Client: My target is a polyketide cyclase/dehydrase from Catenulispora: MWDYEFSATAEVTPHAVWTLWADPLGWHAWNDGVGEVELHGPFAAGTAFTMTPPGEDTIHMTITEVVPNQAWIDVCEVPGMLITTHHLIEDLGGGRTKVTYRTEITGEAADEVGPEIGPQICADFPDVVTKLLAVAASA

The starting design is a minibinder of 74 residues: MVRLKEKEEPKKLLEAFARMVYGGDLFKQYFSKEDLKEAKRIVKRFEKSGEPSEEDFKKAKKIQKAFKRNIFAQ

Predicted complex (target, then binder):
Amino acid sequence: MWDYEFSATAEVTPHAVWTLWADPLGWHAWNDGVGEVELHGPFAAGTAFTMTPPGEDTIHMTITEVVPNQAWIDVCEVPGMLITTHHLIEDLGGGRTKVTYRTEITGEAADEVGPEIGPQICADFPDVVTKLLAVAASA
Amino acid sequence: MVRLKEKEEPKKLLEAFARMVYGGDLFKQYFSKEDLKEAKRIVKRFEKSGEPSEEDFKKAKKIQKAFKRNIFAQ
Repeated sequence: MWDYEFSATAEVTPHAVWTLWADPLGWHAWNDGVGEVELHGPFAAGTAFTMTPPGEDTIHMTITEVVPNQAWIDVCEVPGMLITTHHLIEDLGGGRTKVTYRTEITGEAADEVGPEIGPQICADFPDVVTKLLAVAASA
Repeated sequence: MVRLKEKEEPKKLLEAFARMVYGGDLFKQYFSKEDLKEAKRIVKRFEKSGEPSEEDFKKAKKIQKAFKRNIFAQ
């Protein structure tokens, strides 16, 4: 298995963060890596979605879990690997919230190939989480 | 959500290529036979010279893009 996570806290409510996640058409406002997003159903477990970074090929994913104001999880299934990304909210109390992005790469190729692609997948997590929290704070 | 950031530094790209080229069979499933052959030639030139030519860097970027496509855009 290969894995990585990044967390940050801010003076925002869980709901403020959640509304940004539950609005895929708005993701580009706080995530520079997001070009086009197409959701093939509701923002709910079982829904397939695509994301096409600017100038790149389309990536196909499935939402596997949605817990309002707490978490959502997606998977990208590829030959030899499963890439699972957790998006987590922790209510710290006192008007503070911790957001965590965590990616896990599993499957028969994960130990060999995961270390090569995993850092590329997770490279923007600090910037994305920081910008998400900044936008949530201005809401 | 999966998003791949490419490394743009020529030396870092070719160091990554060397790891992939000398990796096991699980890496090789993501290369065409032609791309794997070209990647091996590029790595050998890089290992000898210590610096990639501009031509080899462009070829390596093209092969890396195909590698990502073979993983993600199936």

How does it sit on the target?

Consultant: All the structures and binding outcomes here are computed predictions, with nothing measured. The binder's N-terminal loop places M1 among the target's W27, V34, F49, M51 and M61, with binder V2 and L4 on neighboring, mostly nonpolar surface. The binder's first two helices meet the target helix bearing E112, V113 and E116. Its fourth helix covers target C76, V78 and I83 and forms salt bridges to E56 and D57.

Client: With that as the parent sequence, what does G24L do? Binder G24, in the loop before helix 2, hydrogen-bonds to target E112 through its backbone.

Consultant: Predicted binding is reduced, and the variant cannot be placed reliably on the target. Glycine may allow a backbone turn that leucine strains.

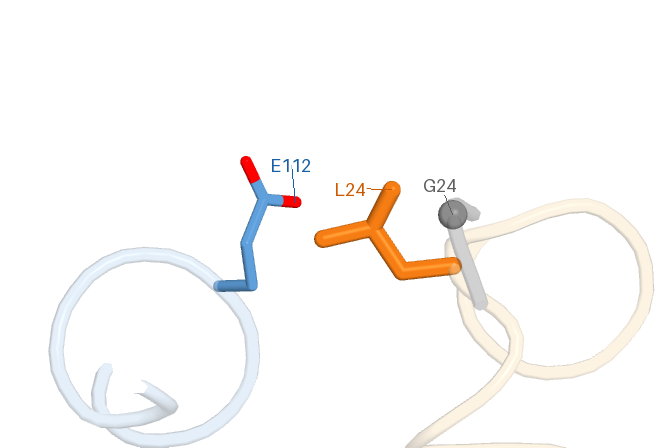
G24L is shown beside target E112, with the old side chain gray, the new one orange and target residues blue, as in every close-up. The close-ups each come from a single predicted structure, whose polar contacts are dashed; the description keeps to bonds found in a majority of the models.

Client: And F27V? Binder F27, in helix 2, lies against target E112, V113 and E116.

Consultant: This variant is predicted to bind more tightly and becomes the parent sequence. Valine still touches V113, and the backbones of binder L26 and V27 now hydrogen-bond to E112, although binder F67 leaves target I117. Removing the ring probably lets the start of helix 2 settle against the glutamate.

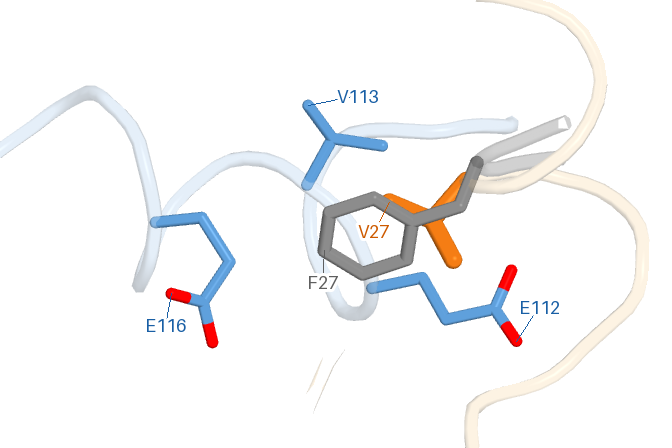
F27V is shown with target E112, V113 and E116.

Client: Binder K5, in the N-terminal loop, pairs backbone to backbone with target Q120 and touches A123. What about K5R?

Consultant: Predicted binding is essentially unchanged, so lysine stays. Arginine keeps the Q120 bond and loses the A123 contact, which suggests that the main chain does most of the work here.

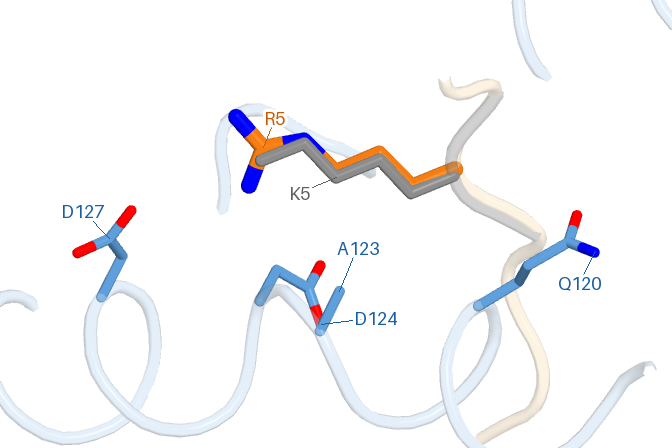
K5R is shown with target Q120, A123, D124 and D127.

Client: In helix 4, binder R69 forms a salt bridge with target D57. How does R69Y fare?

Consultant: It is expected to be a weaker binder, and R69 is kept. Tyrosine still rests against D57, but it has no positive charge to offer the aspartate, which likely explains the loss.

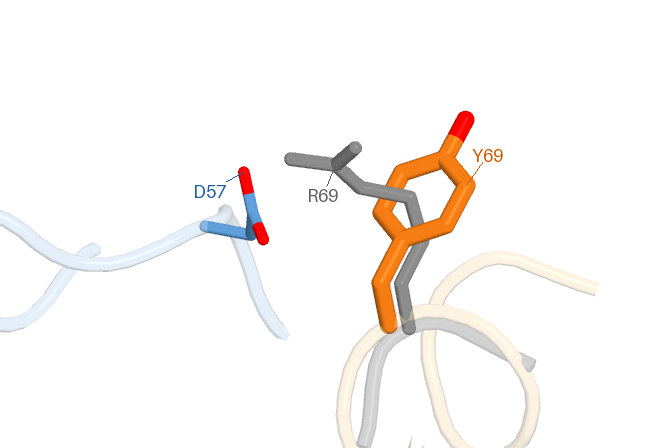
R69Y is shown beside target D57.

Client: What of Y30W? Binder Y30, in helix 2, touches target V113 and hydrogen-bonds to the backbone of P79.

Consultant: That edit is predicted to diminish binding and is dropped. No dependable binding arrangement emerges. Tryptophan is bulkier and lacks the hydroxyl, so it may be unable to reproduce the bond to P79.

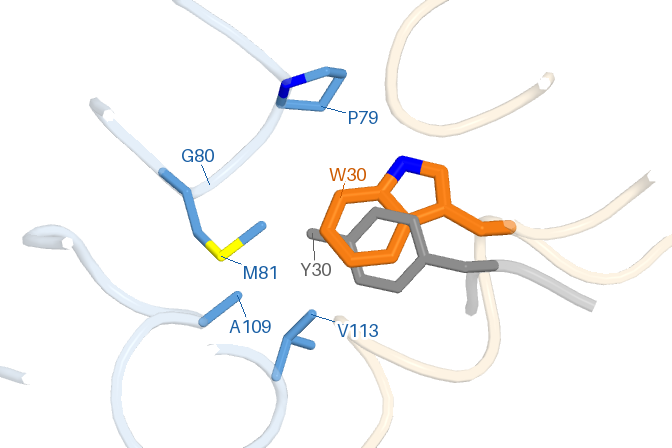
Y30W is shown with target P79, G80, M81, A109 and V113.

Client: Binder M1 sits among target W27, F49, M51 and M61, its backbone bonded to D74 and H87. What happens with M1G?

Consultant: Predicted binding is greatly reduced, and the binder's position becomes uncertain. Methionine, which stays, seems to act as an anchor, and glycine would leave its hydrophobic pocket empty.

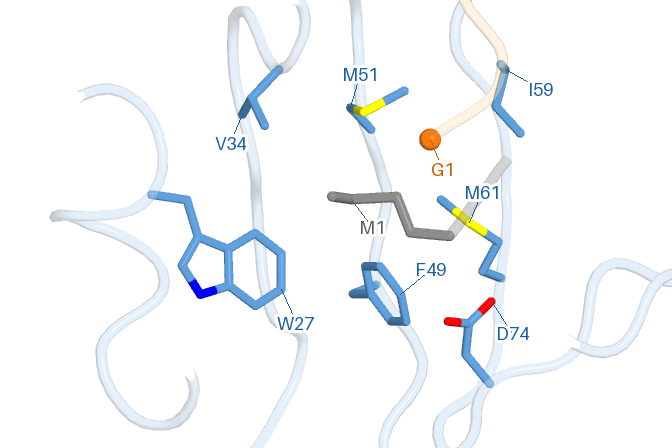
M1G is laid onto the parent's pose, among target W27, V34, F49, M51, I59, M61 and D74.

Client: Back at binder G24, with its backbone bond to target E112, what does G24R do?

Consultant: The variant is predicted to bind more weakly, with no trustworthy placement, so glycine remains. A positive charge near E112 might look attractive, but arginine and leucine both fall short, pointing to a need for glycine's flexibility or small size.

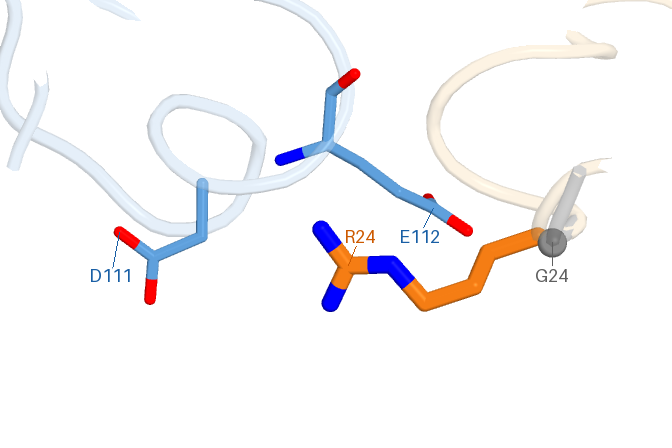
G24R is laid onto the parent's pose, near target D111 and E112.

Client: And K5V, where the binder's lysine has that backbone pairing with target Q120 and the contact with A123?

Consultant: It is predicted to be tolerated, with no gain to carry forward. Valine preserves the pairing and touches target A123 and D124. This again suggests that the backbone matters most in this parent sequence.

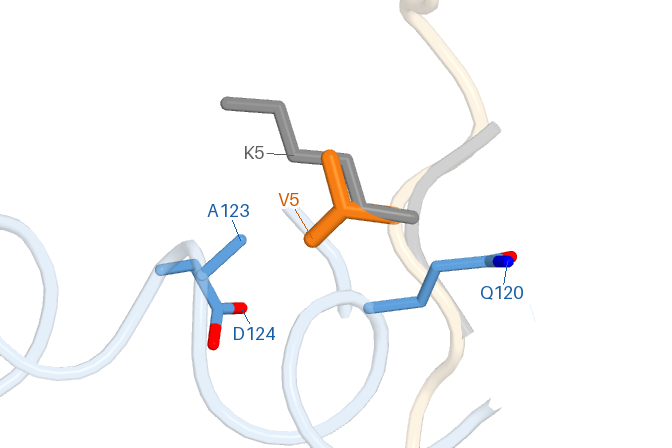
K5V is shown with target Q120, A123 and D124.

Client: What about V27I/F72L? Binder V27 touches target V113 and bonds to E112 through its backbone, while binder F72, in helix 4, covers target C76, V78 and I83.

Consultant: Predicted binding is greatly improved, making this the parent sequence. I27 keeps valine's contacts and also reaches target E116, while L72 lies against target I59 instead. Binder D25 gains a backbone bond to target E112, and binder K5 a further bond to Q120. Binder R3 moves from target G33 and M51 to P53, and binder V2 leaves I59. Isoleucine may fill its space better, and leucine may sit more easily beside the N-terminal loop, but neither edit can be credited alone.

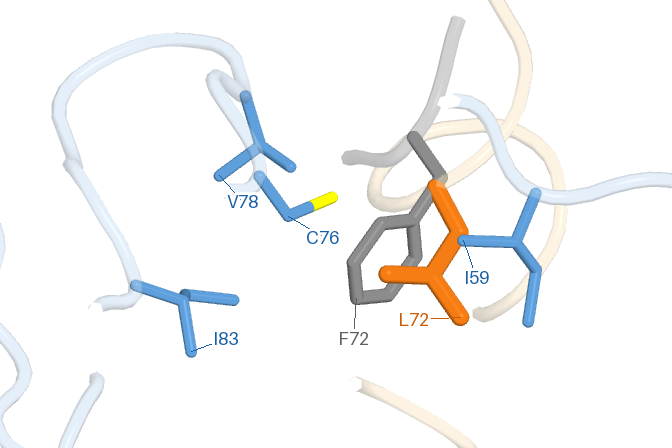
F72L is shown with target I59, C76, V78 and I83.

Client: How does M1R do? Binder M1 still occupies the pocket around target W27, V34, F49, M51 and M61.

Consultant: It is predicted to be severely damaging and is set aside. Arginine finds no stable partner, the binder shifts, and its V2 loses target C76, I83 and I121. New contacts, such as binder Q64 with target Q120, apparently cannot compensate. Burying a charge among nonpolar side chains is probably too costly.

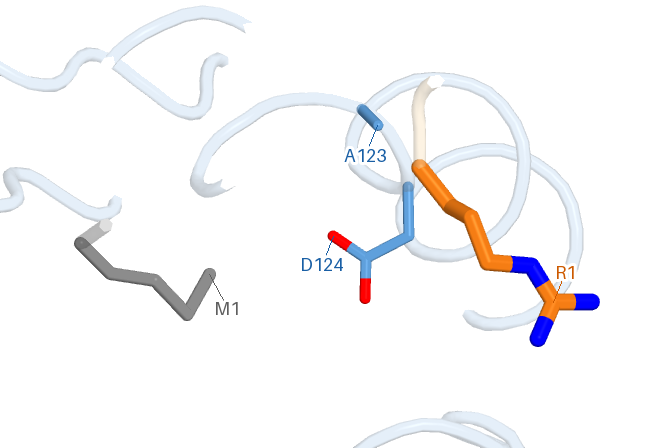
M1R is shown near target A123 and D124, with the old binder laid onto the new pose.

Client: Binder D25 opens helix 2, its backbone bonded to target E112. What does D25R give?

Consultant: A much weaker binder is expected, so aspartate stays. Arginine only grazes E112, and the backbone bond is gone. Binder V2, R3 and K5 also lose contacts, though I27, K68 and R69 gain some. Aspartate often stabilizes a helix's N-terminal end, so it may be holding the backbone in shape for E112 despite their like charges.

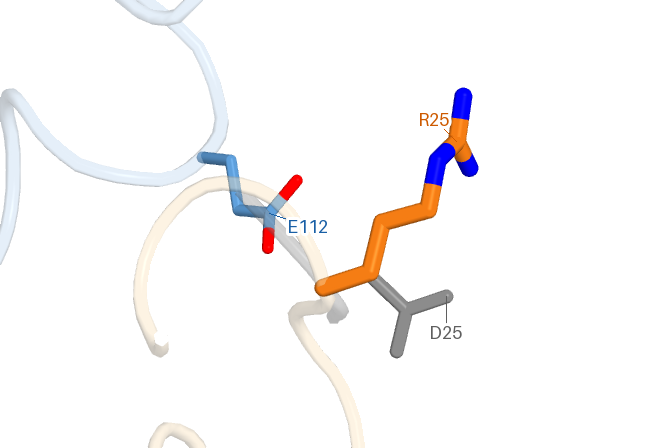
D25R is shown beside target E112.

Client: And V2M/G24Y? Binder V2 nestles against target C76, I83 and I121, and binder G24 has its backbone bond to E112.

Consultant: Predicted binding is sharply reduced, leaving no reliable picture of the complex, and neither edit is kept. Losing glycine fits the other results at position 24. Methionine might crowd valine's site, but this pair cannot show that.

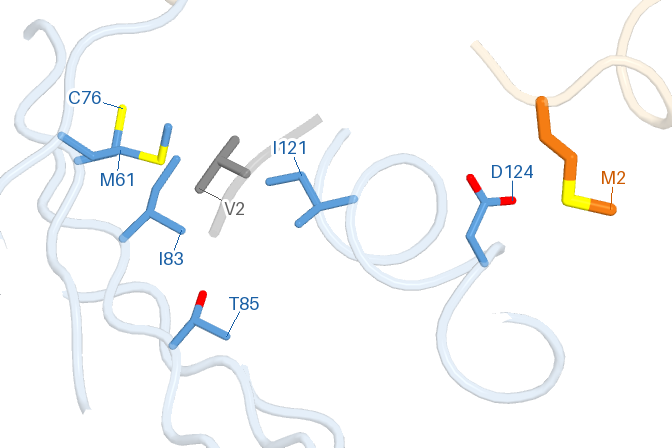
V2M is laid onto the parent's pose, among target M61, C76, I83, T85, I121 and D124.

Client: What about Y30G? The binder's tyrosine lies against target P79 and V113 and still bonds to the P79 backbone.

Consultant: This variant is predicted to bind far more weakly, and its placement is unresolved. Y30 stays. Taken with the tryptophan result, this suggests that the site suits a ring of tyrosine's size tipped with a hydroxyl.

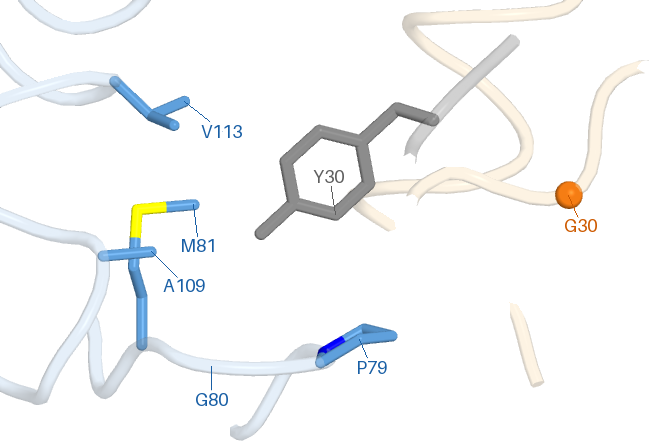
Y30G is laid onto the parent's pose, with target P79, G80, M81, A109 and V113.

Client: How does K5R fare in the current parent sequence? Binder K5 now has its backbone pairing and further bond with target Q120, contact with A123 and a salt bridge to D124.

Consultant: Here it is predicted to diminish binding greatly, so lysine is retained. Arginine keeps the pairing and touches D124, but lacks the salt bridge, the further bond and the A123 contact. The same edit is neutral in the earlier background, perhaps because lysine has less to lose there.

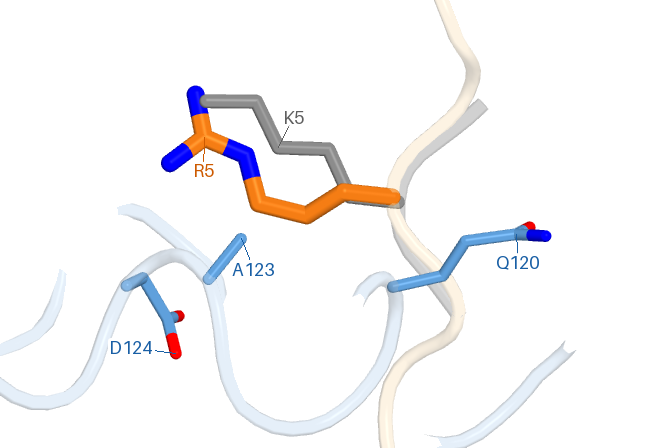
K5R is shown with target Q120, A123 and D124.

Client: Binder K68, in helix 4, makes a salt bridge with target E56. What does K68Y do?

Consultant: It is predicted to boost binding and joins the parent sequence. Tyrosine gives up the bridge and merely brushes target Q120, so its own contacts don't explain the gain. The benefit may be indirect, since binder K7, I27 and I71 gain contact with target Q120, E112 and I117, respectively.

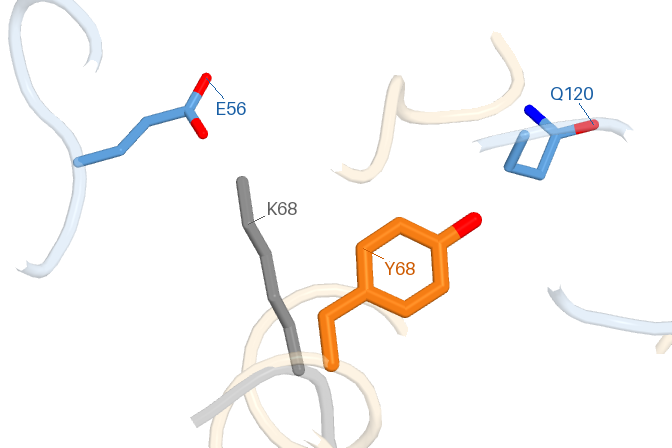
K68Y is shown with target E56 and Q120.

Client: And K7I? Binder K7, in the N-terminal loop, rests against target Q120 and hydrogen-bonds to it.

Consultant: The edit is predicted to be advantageous and is carried forward. Isoleucine stays against Q120 without the hydrogen bond. An exposed bond may be worth little in competition with water, and a stiffer, branched side chain could steady the loop.

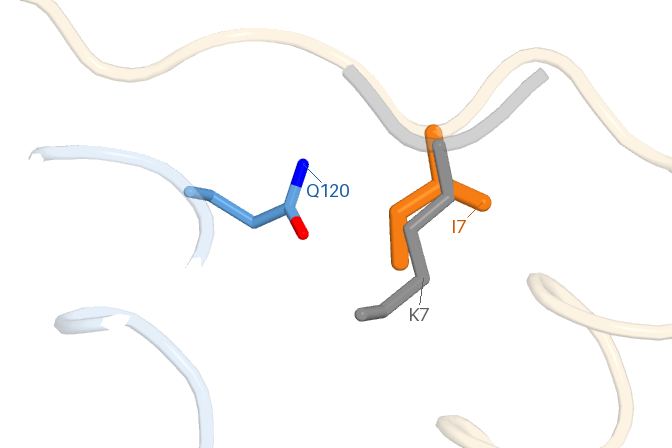
K7I is shown beside target Q120.

Client: Binder A73, just past helix 4, touches target P79. What about A73S?

Consultant: Predicted binding is about the same, and alanine stays. Serine only skims target V78 and P79, so this position probably contributes little with either small residue.

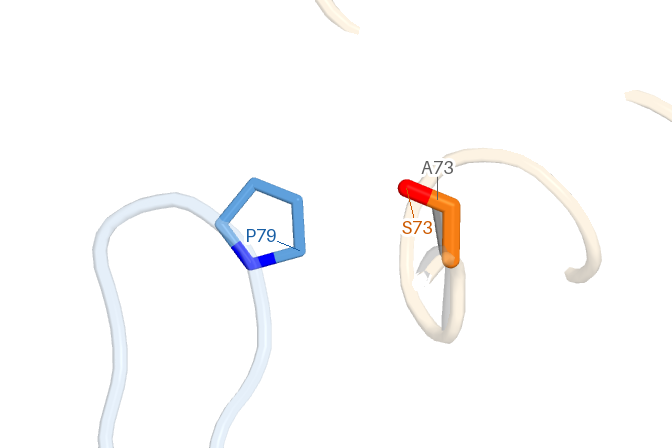
A73S is shown beside target P79.

Client: What happens with L26K/L72F? Binder L26, in helix 2, touches target E112 and bonds to it through the backbone, and binder L72 lies against target I59.

Consultant: Predicted binding is reduced, so the parent sequence stands. K26 keeps the E112 interactions, touches target E108 and A109, and bonds to the E108 backbone. F72 returns to target C76, V78 and I83. Despite other added contacts, binder L4 leaves target I117 and Q120, and binder D25 loses its bond to E112. Those losses may outweigh the gains, though neither edit can be blamed separately.

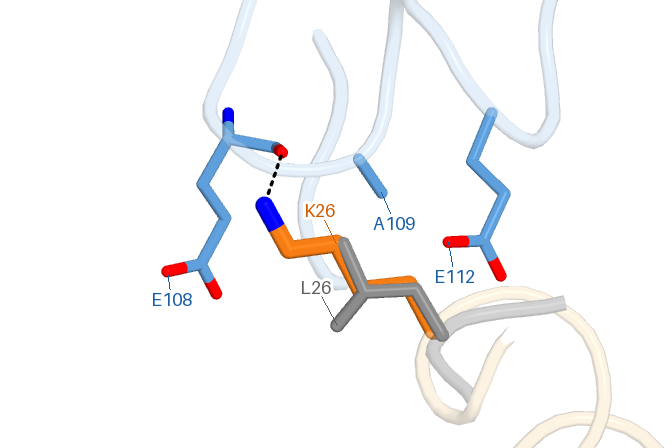
L26K is shown with target E108, A109 and E112.

Client: Which design comes out best overall?

Consultant: It is the one carrying K7I/F27I/K68Y/F72L relative to the start: MVRLKEIEEPKKLLEAFARMVYGGDLIKQYFSKEDLKEAKRIVKRFEKSGEPSEEDFKKAKKIQKAFYRNILAQ

It is predicted to bind far more tightly than the starting design, and its interface is modelled with confidence.

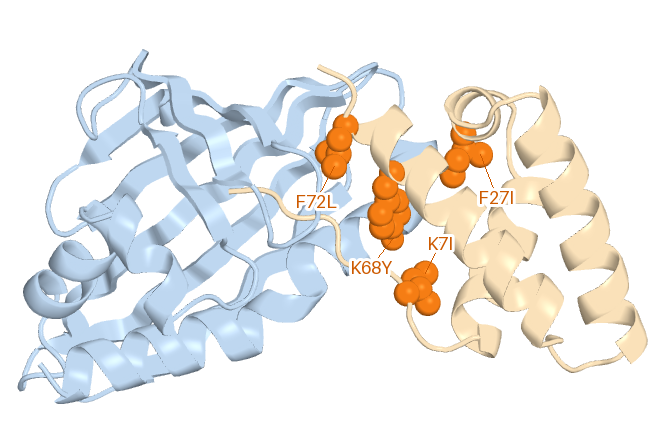
The whole final complex shows the target in pale blue and the binder in pale orange, with side chains that differ from the start as orange spheres.

Client: So what does this target want from a binder?

Consultant: The predictions favor an N-terminal methionine in the pocket lined by target W27, V34, F49, M51 and M61, backed by the binder's nonpolar V2 and L4. Along target Q120, they favor backbone pairing from binder position 5, where lysine is the safest choice, and isoleucine at 7.

At target E112, they favor hydrogen bonds from the backbone of binder residues 24 to 27, with glycine at 24, aspartate at 25 and a branched aliphatic side chain at 27 in preference to phenylalanine. Binder Y30 supplies a ring for target V113 and a hydroxyl for P79. In helix 4, the preferred binder residues are R69 opposite target D57, tyrosine at 68, and L72 against target I59, though the support for that leucine comes only from paired edits.

The predictions argue against emptying or charging the methionine pocket, adding bulk at binder position 24, placing arginine at 25, replacing Y30 or removing the charge at 69. They also caution that a positive side chain near an acidic target residue need not help, and that an edit tolerated in one parent sequence can be costly in another.